Engineer: The target is archaeal large ribosomal subunit protein eL31: MEIVDEKFYTINLRDVWNAPRIKRAPKAVKLVKDFVKRRMKVDDVKISNAVNEEIWKRSIKKPPRKIKIRAVKDKEGQVIVFHPKGA

The starting nanobody, numbered sequentially: DVQLVESGGGLVQPGGSLRLSCAASGDISSFNVMGWYRQAPGKQRELVATIFRGGRTKYADSVKGRFTISRDNAKNTVYLQMNSLRPEDTAVYYCNALRVVDPDDIGSYWGQGTLVTVSS

Predicted starting complex, target first:
Amino acid sequence: MEIVDEKFYTINLRDVWNAPRIKRAPKAVKLVKDFVKRRMKVDDVKISNAVNEEIWKRSIKKPPRKIKIRAVKDKEGQVIVFHPKGA
Amino acid sequence: DVQLVESGGGLVQPGGSLRLSCAASGDISSFNVMGWYRQAPGKQRELVATIFRGGRTKYADSVKGRFTISRDNAKNTVYLQMNSLRPEDTAVYYCNALRVVDPDDIGSYWGQGTLVTVSS
């Protein structure tokens, strides 16, 4: 892919804690995607397996209250979200 | 796997210049993003400069106009030309190379760093 932009974000996930426990991880994933769509002005955002696993890591526990991510945007307006150091 | 080795750091007086090199053990033409980051003692690592495969560059505001990133694919090397150096530029400088194919295929490689000290 031809990457033309990159951004680093720290995203507050505290609002997902208002949802029922079993819906919190899916809601956190959606919150991350919506945040990036809005900030990078794109419609197509994909999250790496590593970031997704961090959100789902403790299925009996709460998602992280904040998550640090790195995002790269290609020429077609597609964005991939992954960990700041990679993955 | 690709290894990155930074060089060119050292002690320089304020107003001086240094050129950092990041030599890769393999072909860098496949990397979508390469860049320089720095970490001063007690601080978080911060972006300094980014170069994209297409040649577009981006800089942190604190270094814009003073630093220039470039790449030489034939030599598998990325450079950071640092001019008009200031004491606040003192840090360990790290090179990063990123190969992103899709969300499940991301390669990220970091060098061990080179120390730049700007002091009179």
């Amino acid at each position: 892919m031809e990457i033309v932009d990159e951004k680093f974000y720290t995203i507050n996930l505290r609002d997902v804690w208002n949802a029922p426990r079993i819906k919190r991880a899916p809601k956190a994933v959606k919150l991350v995607k919506d945040f990036v769509k809005r900030r990078m002005k794109v419609d197509d955002v994909k999250i790496s397996n590593a970031v997704n696993e961090e959100i789902w890591k403790r299925s009996i526990k709460k998602p992280p209250r904040k998550i640090k991510i790195r995002a790269v945007k290609d020429k077609e307006g597609q964005v991939i979200v992954f960990h700041p150091k990679g993955a | 796997d690709v290894q990155l080795v930074e060089s060119g750091g050292g002690l320089v007086q304020p107003g001086g210049s240094l050129r950092l090199s990041c030599a890769a053990s393999g072909d860098i033409s496949s990397f979508n993003v390469m860049g320089w980051y720095r970490q001063a003692p007690g601080k978080q690592r911060e972006l300094v400069a980014t170069i994209f495969r297409g040649g577009r560059t981006k800089y942190a505001d604190s270094v814009k106009g003073r630093f220039t990133i470039s790449r030489d694919n034939a030599k598998n090397t990325v450079y950071l030309q640092m001019n008009s150096l200031r004491p606040e530029d003192t840090a360990v400088y790290y090179c990063n190379a990123l190969r992103v194919v899709d969300p499940d295929d991301i390669g990220s490689y970091w060098g061990q760093g080179t120390l730049v000290t700007v002091s009179s």

Analyst: Every structure, gain, loss and tie discussed here is a computational estimate, not a measurement.

Engineer: What does D104S do in the binder's CDR3?

Analyst: The predicted effect is neutral, so the parent stays. D104 hydrogen-bonds to target N49, which the shorter serine hardly reaches. That bond appears dispensable.

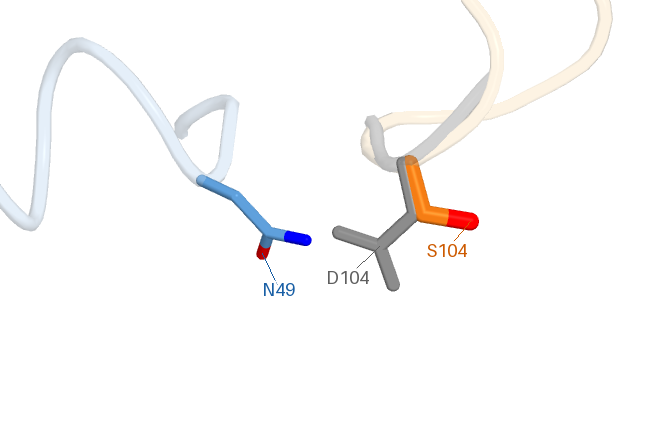
D104S beside target N49, with the old side chain gray, the new one orange and target residues blue. Dashes in these pictures mark polar contacts in a single prediction; the text goes by what most predictions agree on, which may be fewer bonds.

Engineer: And N32Y/L98W, in CDR1 and CDR3?

Analyst: It comes out far behind in the prediction, with no reliable binding pose. In the parent, N32 hydrogen-bonds to target M1's backbone and touches I3, while L98 rests on target F82. Either bulky ring might crowd its site.

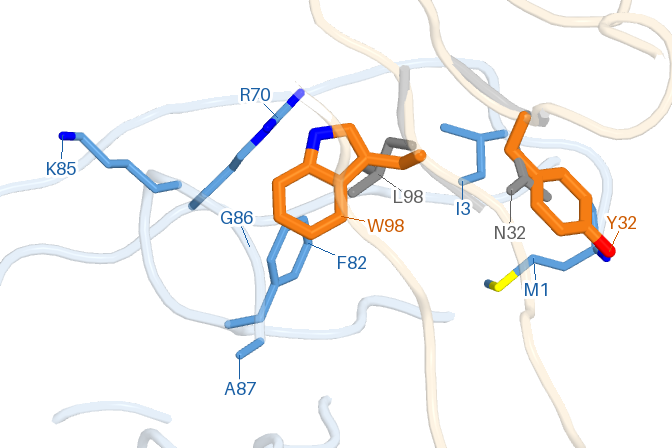
N32Y/L98W overlaid on the parent's pose, near target M1, I3, R70 and F82.

Engineer: How about L98E/P103E, both in CDR3?

Analyst: The modelled interface deteriorates sharply, leaving no trustworthy pose. The parent's L98 meets target F82, and its P103 lies against target K46 and I80. Carboxylates probably suit these largely nonpolar contacts poorly.

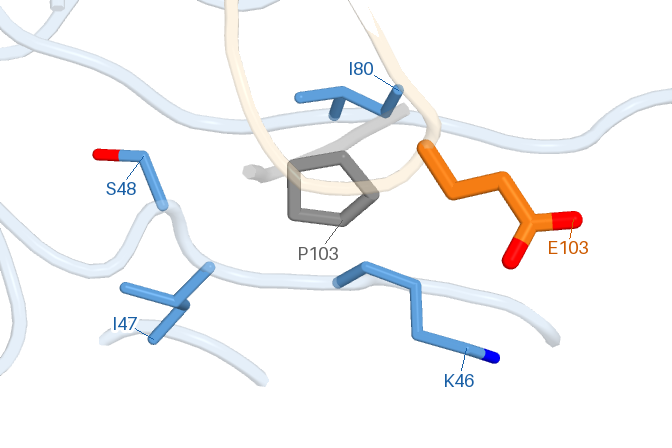
P103E overlaid on the parent's pose, near target K46, S48 and I80.

Engineer: What about V33L/R56Q, in CDR1 and CDR2?

Analyst: It is superior by the score and becomes the parent. The longer L33 lies against target E6 instead of I3, while Q56 gives up arginine's hydrogen bond to target V4's backbone. Binder L98 gains target R70, and V100 loses target V72. Leucine may fit more snugly, but neither mutation is isolated.

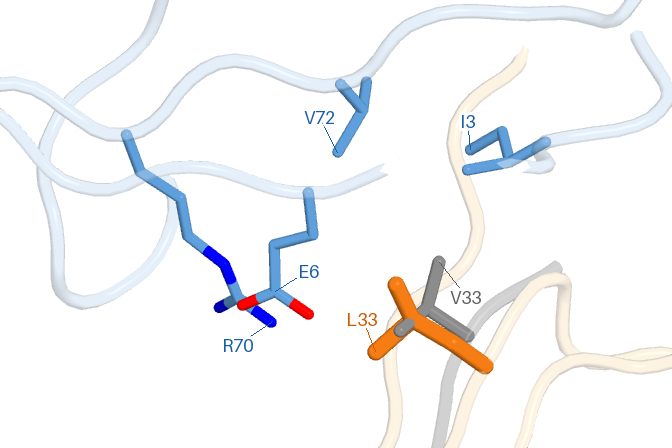
V33L among target I3, E6, R70 and V72.

Engineer: Does D104E change anything?

Analyst: It comes out about level in the prediction and is not kept. The longer acid touches target N49 without aspartate's hydrogen bond, and binder L98 loses target R70. Again, that bond seems to matter little.

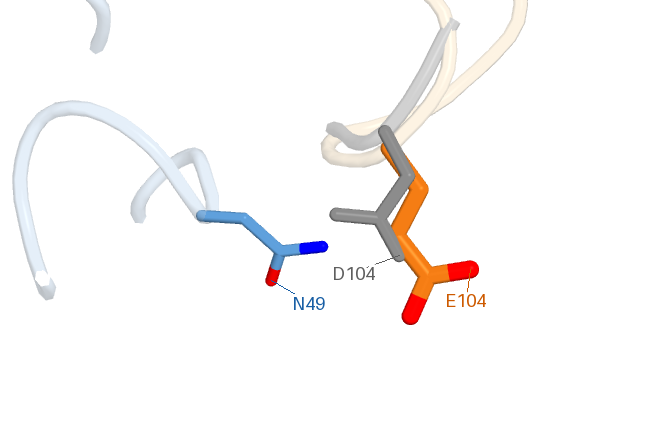
D104E beside target N49.

Engineer: Next is L33V/N96A, in CDR1 and CDR3.

Analyst: This variant is expected to be a much weaker binder, and its placement is uncertain. It removes the leucine lying on target E6 and the amide bonded to target R70. Since the starting design docks with valine, I suspect N96A, though it never appears alone.

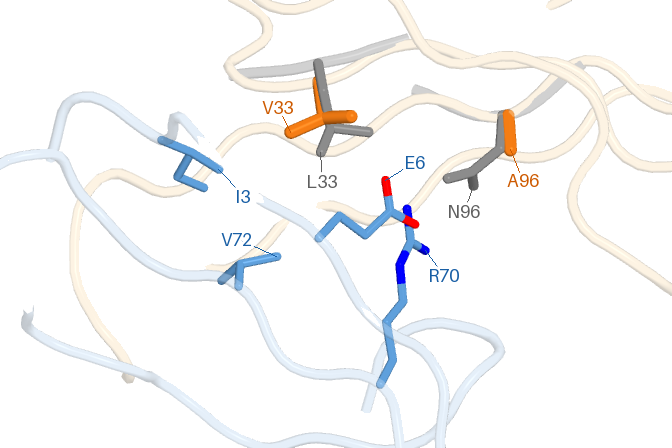
L33V/N96A overlaid on the parent's pose, near target I3, E6 and R70.

Engineer: What happens with V101R/S108N in CDR3?

Analyst: The modelled interface improves, and both carry forward. Position 101 has no lasting target contact either way. S108 hydrogen-bonds to target K85's backbone, whereas N108 reaches the backbones of P84 and G86. Binder V100 gains target I80 and F82, though L98 loses R70 and W110 loses its bond to K85. The amide may anchor the target's tail better, but R101 could also contribute.

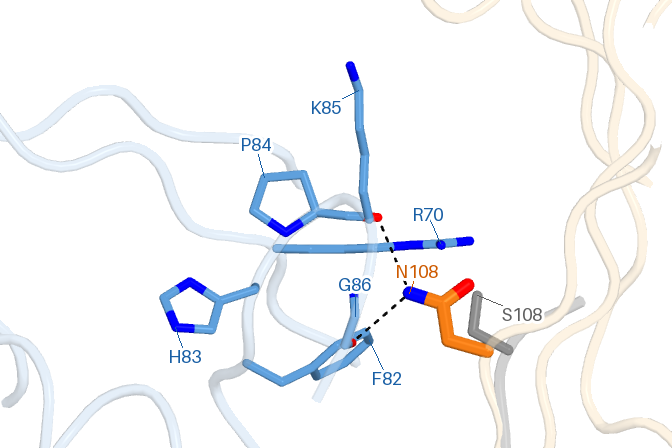
S108N beside target H83, P84, K85 and G86.

Engineer: And I106P, in the same loop?

Analyst: The predicted effect is strongly negative. I106 covers target F82 and A87, but proline keeps only F82. Although D104 packs closer to target N49, binder L98, V100 and P103 lose F82, I80 and K46, respectively. Proline's constrained backbone may distort the loop.

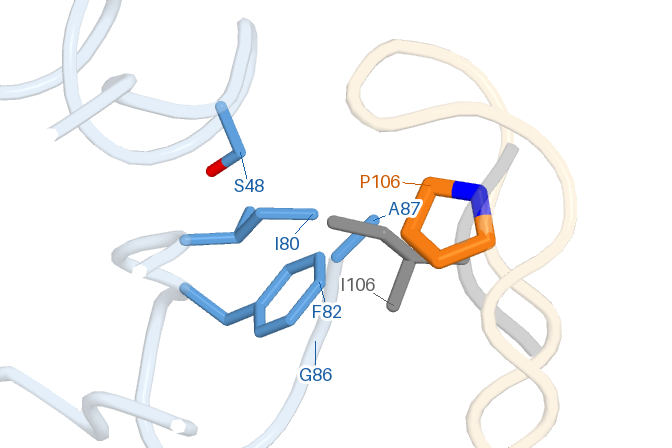
I106P near target I80, F82 and A87.

Engineer: How does L33R fare?

Analyst: It is far inferior by the score, with no dependable pose. L33 sits against target E6, which might seem to invite a positive charge. However, target R70 is nearby, so repulsion or crowding could outweigh that attraction.

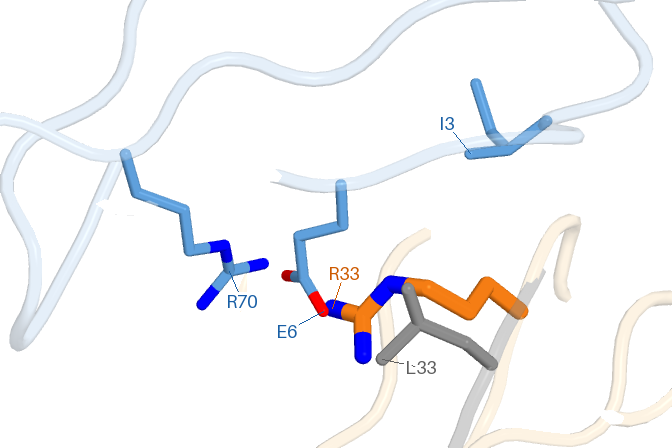
L33R near target I3, E6 and R70.

Engineer: What does D104S do on the present parent?

Analyst: Here it comes out ahead in the prediction and is kept. As before, serine loses the hydrogen bond to target N49 and only grazes it. The contacts don't explain the gain, but the earlier tie suggests that background matters.

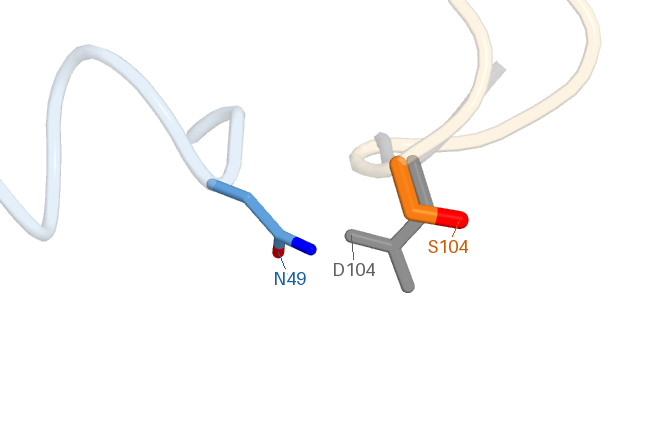
D104S next to target N49.

Engineer: What about N96L/I106Y in CDR3?

Analyst: The modelled interface deteriorates badly, and no convincing pose emerges. Leucine cannot replace N96's hydrogen bond to target R70. Tyrosine may be too large where I106 fits against target S48, F82 and A87. Either could be responsible.

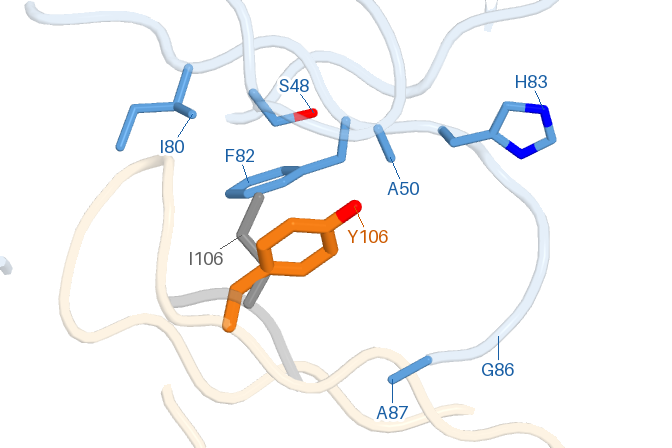
I106Y near target S48, F82 and A87.

Engineer: And S30R/T50V, in CDR1 and CDR2?

Analyst: This one is expected to be a stronger binder and becomes the parent. Position 30 makes no persistent target contact before or after. Valine lacks the hydroxyl that bonds T50 to target E6, and scarcely meets that residue. Neither change accounts for the gain through contacts.

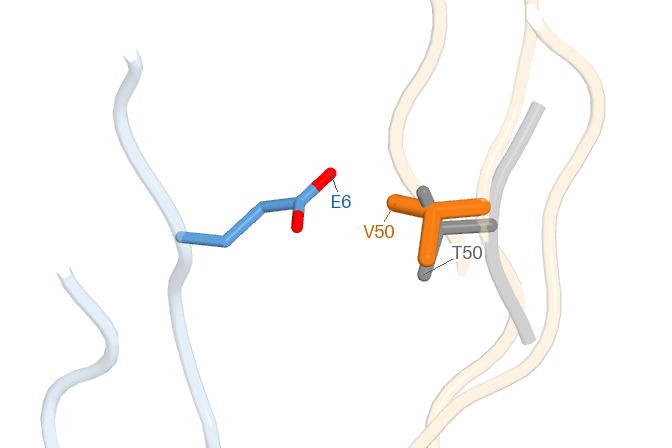
T50V beside target E6.

Engineer: How does F52M/S104H, in CDR2 and CDR3, compare?

Analyst: It is inferior by the score. F52 spans target I3, V4 and D5, while methionine touches only V4. Binder K58 also loses its bond to target E6's backbone, and V100 loses I3. H104 packs against and hydrogen-bonds to target N49, but that apparently cannot offset losing the ring's broad coverage.

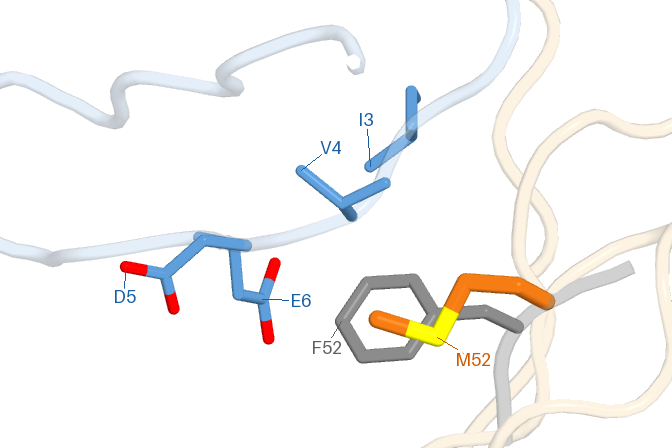
F52M beside target I3, V4, D5 and E6.

Engineer: Then F52W/L98E?

Analyst: The predicted effect is heavily negative, with no credible docking. Tryptophan enlarges the ring lying on target I3 through D5, and glutamate replaces the leucine on target F82. L98E also appears in an earlier large loss, so tryptophan may not be to blame.

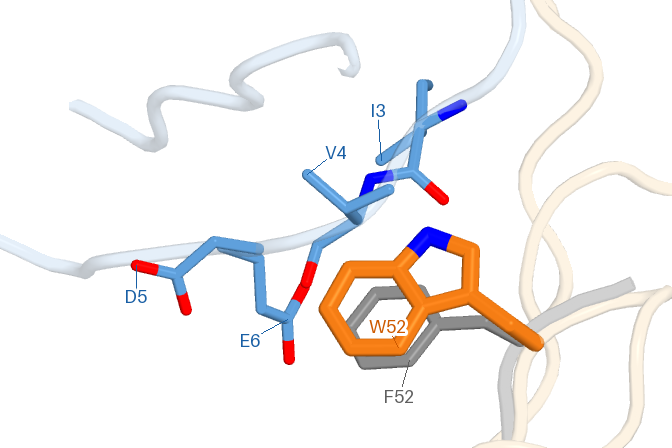
F52W overlaid on the parent's pose, near target I3, V4 and D5.

Engineer: What about L98D alone?

Analyst: It comes out far behind in the prediction, without a settled pose. A short, charged group replaces the leucine touching target F82, and nearby target R70 does not rescue it. Together with the glutamate and tryptophan variants, this suggests a need for a medium-sized hydrophobe.

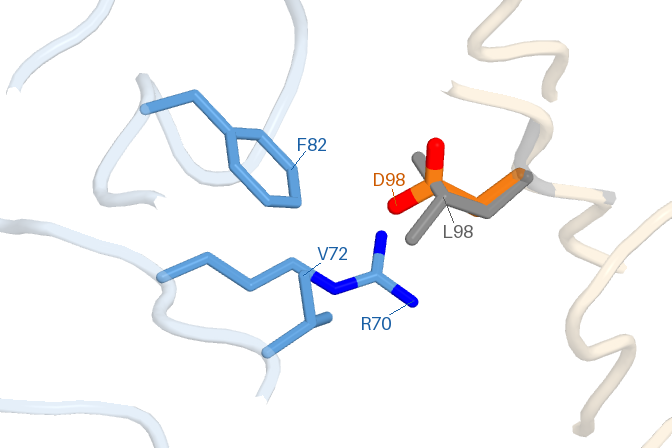
L98D overlaid on the parent's pose, near target R70, V72 and F82.

Engineer: And V50Y/K58R, both in CDR2?

Analyst: It is expected to be a far weaker binder. Y50 presses against target E6, which valine only brushes. R58 keeps lysine's salt bridge to target D5 and avoids the like charge of K7, but loses the hydrogen bond to E6's backbone. The added bulk may disturb the fit along this strand.

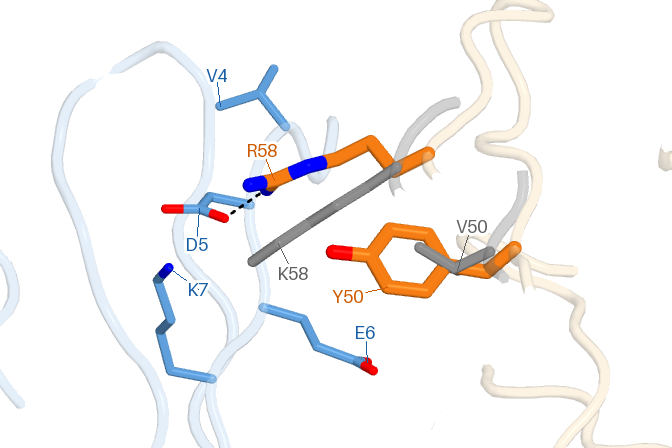
V50Y/K58R beside target V4, D5, E6 and K7.

Engineer: What does N32Y/I106W do?

Analyst: The modelled interface deteriorates severely, and the binder finds no reliable position. Large rings replace N32, bonded to target M1's backbone, and I106, resting on target F82 and A87. Crowding is plausible at either site, and the effects cannot be separated.

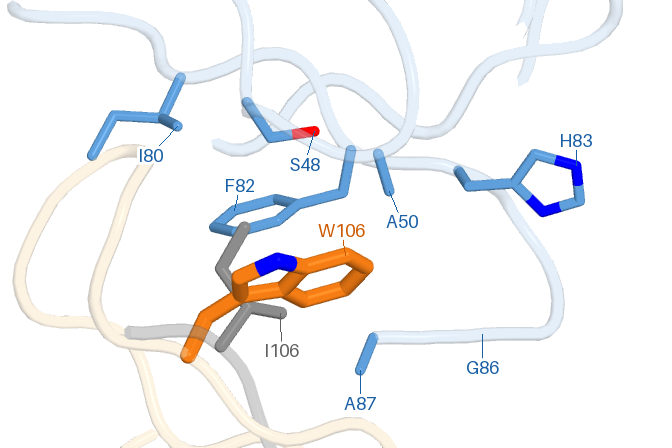
I106W near target S48, I80, F82 and A87.

Engineer: Which design is best overall?

Analyst: The one carrying S30R/V33L/T50V/R56Q/V101R/D104S/S108N, which is far superior to the start by the score and has a confidently predicted interface: DVQLVESGGGLVQPGGSLRLSCAASGDISRFNLMGWYRQAPGKQRELVAVIFRGGQTKYADSVKGRFTISRDNAKNTVYLQMNSLRPEDTAVYYCNALRVRDPSDIGNYWGQGTLVTVSS

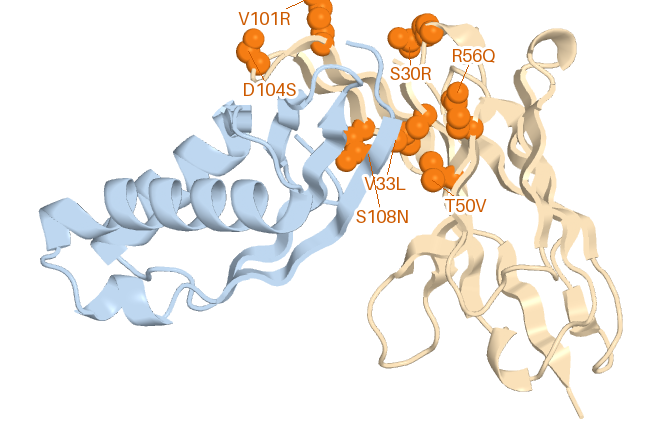
The final complex, with the target pale blue, the binder pale orange and side chains differing from the start as orange spheres.

Engineer: So what does this target want from a binder?

Analyst: The predictions favor compact nonpolar side chains around target I80 and F82, supplied by binder L98, V100, P103 and I106. Along the target's first residues, they favor N32 bonding to M1's backbone, F52's ring across I3 through D5, leucine at 33 against E6, and K58 pairing with D5.

Polar anchors complete the modelled interface. Binder Y37 bonds to target E6 and R70, N96 to R70, and N108 to R70 and the backbones of H83, P84 and G86. Small side chains suffice at binder positions 50 and 104, where hydrogen bonds seem optional.

The predictions argue against aspartate at 98, arginine at 33 and proline at 106. With less certainty, because the mutations come in pairs, they also disfavor glutamate at 98, replacing N96 or F52, and large rings at 32, 50, 98 or 106.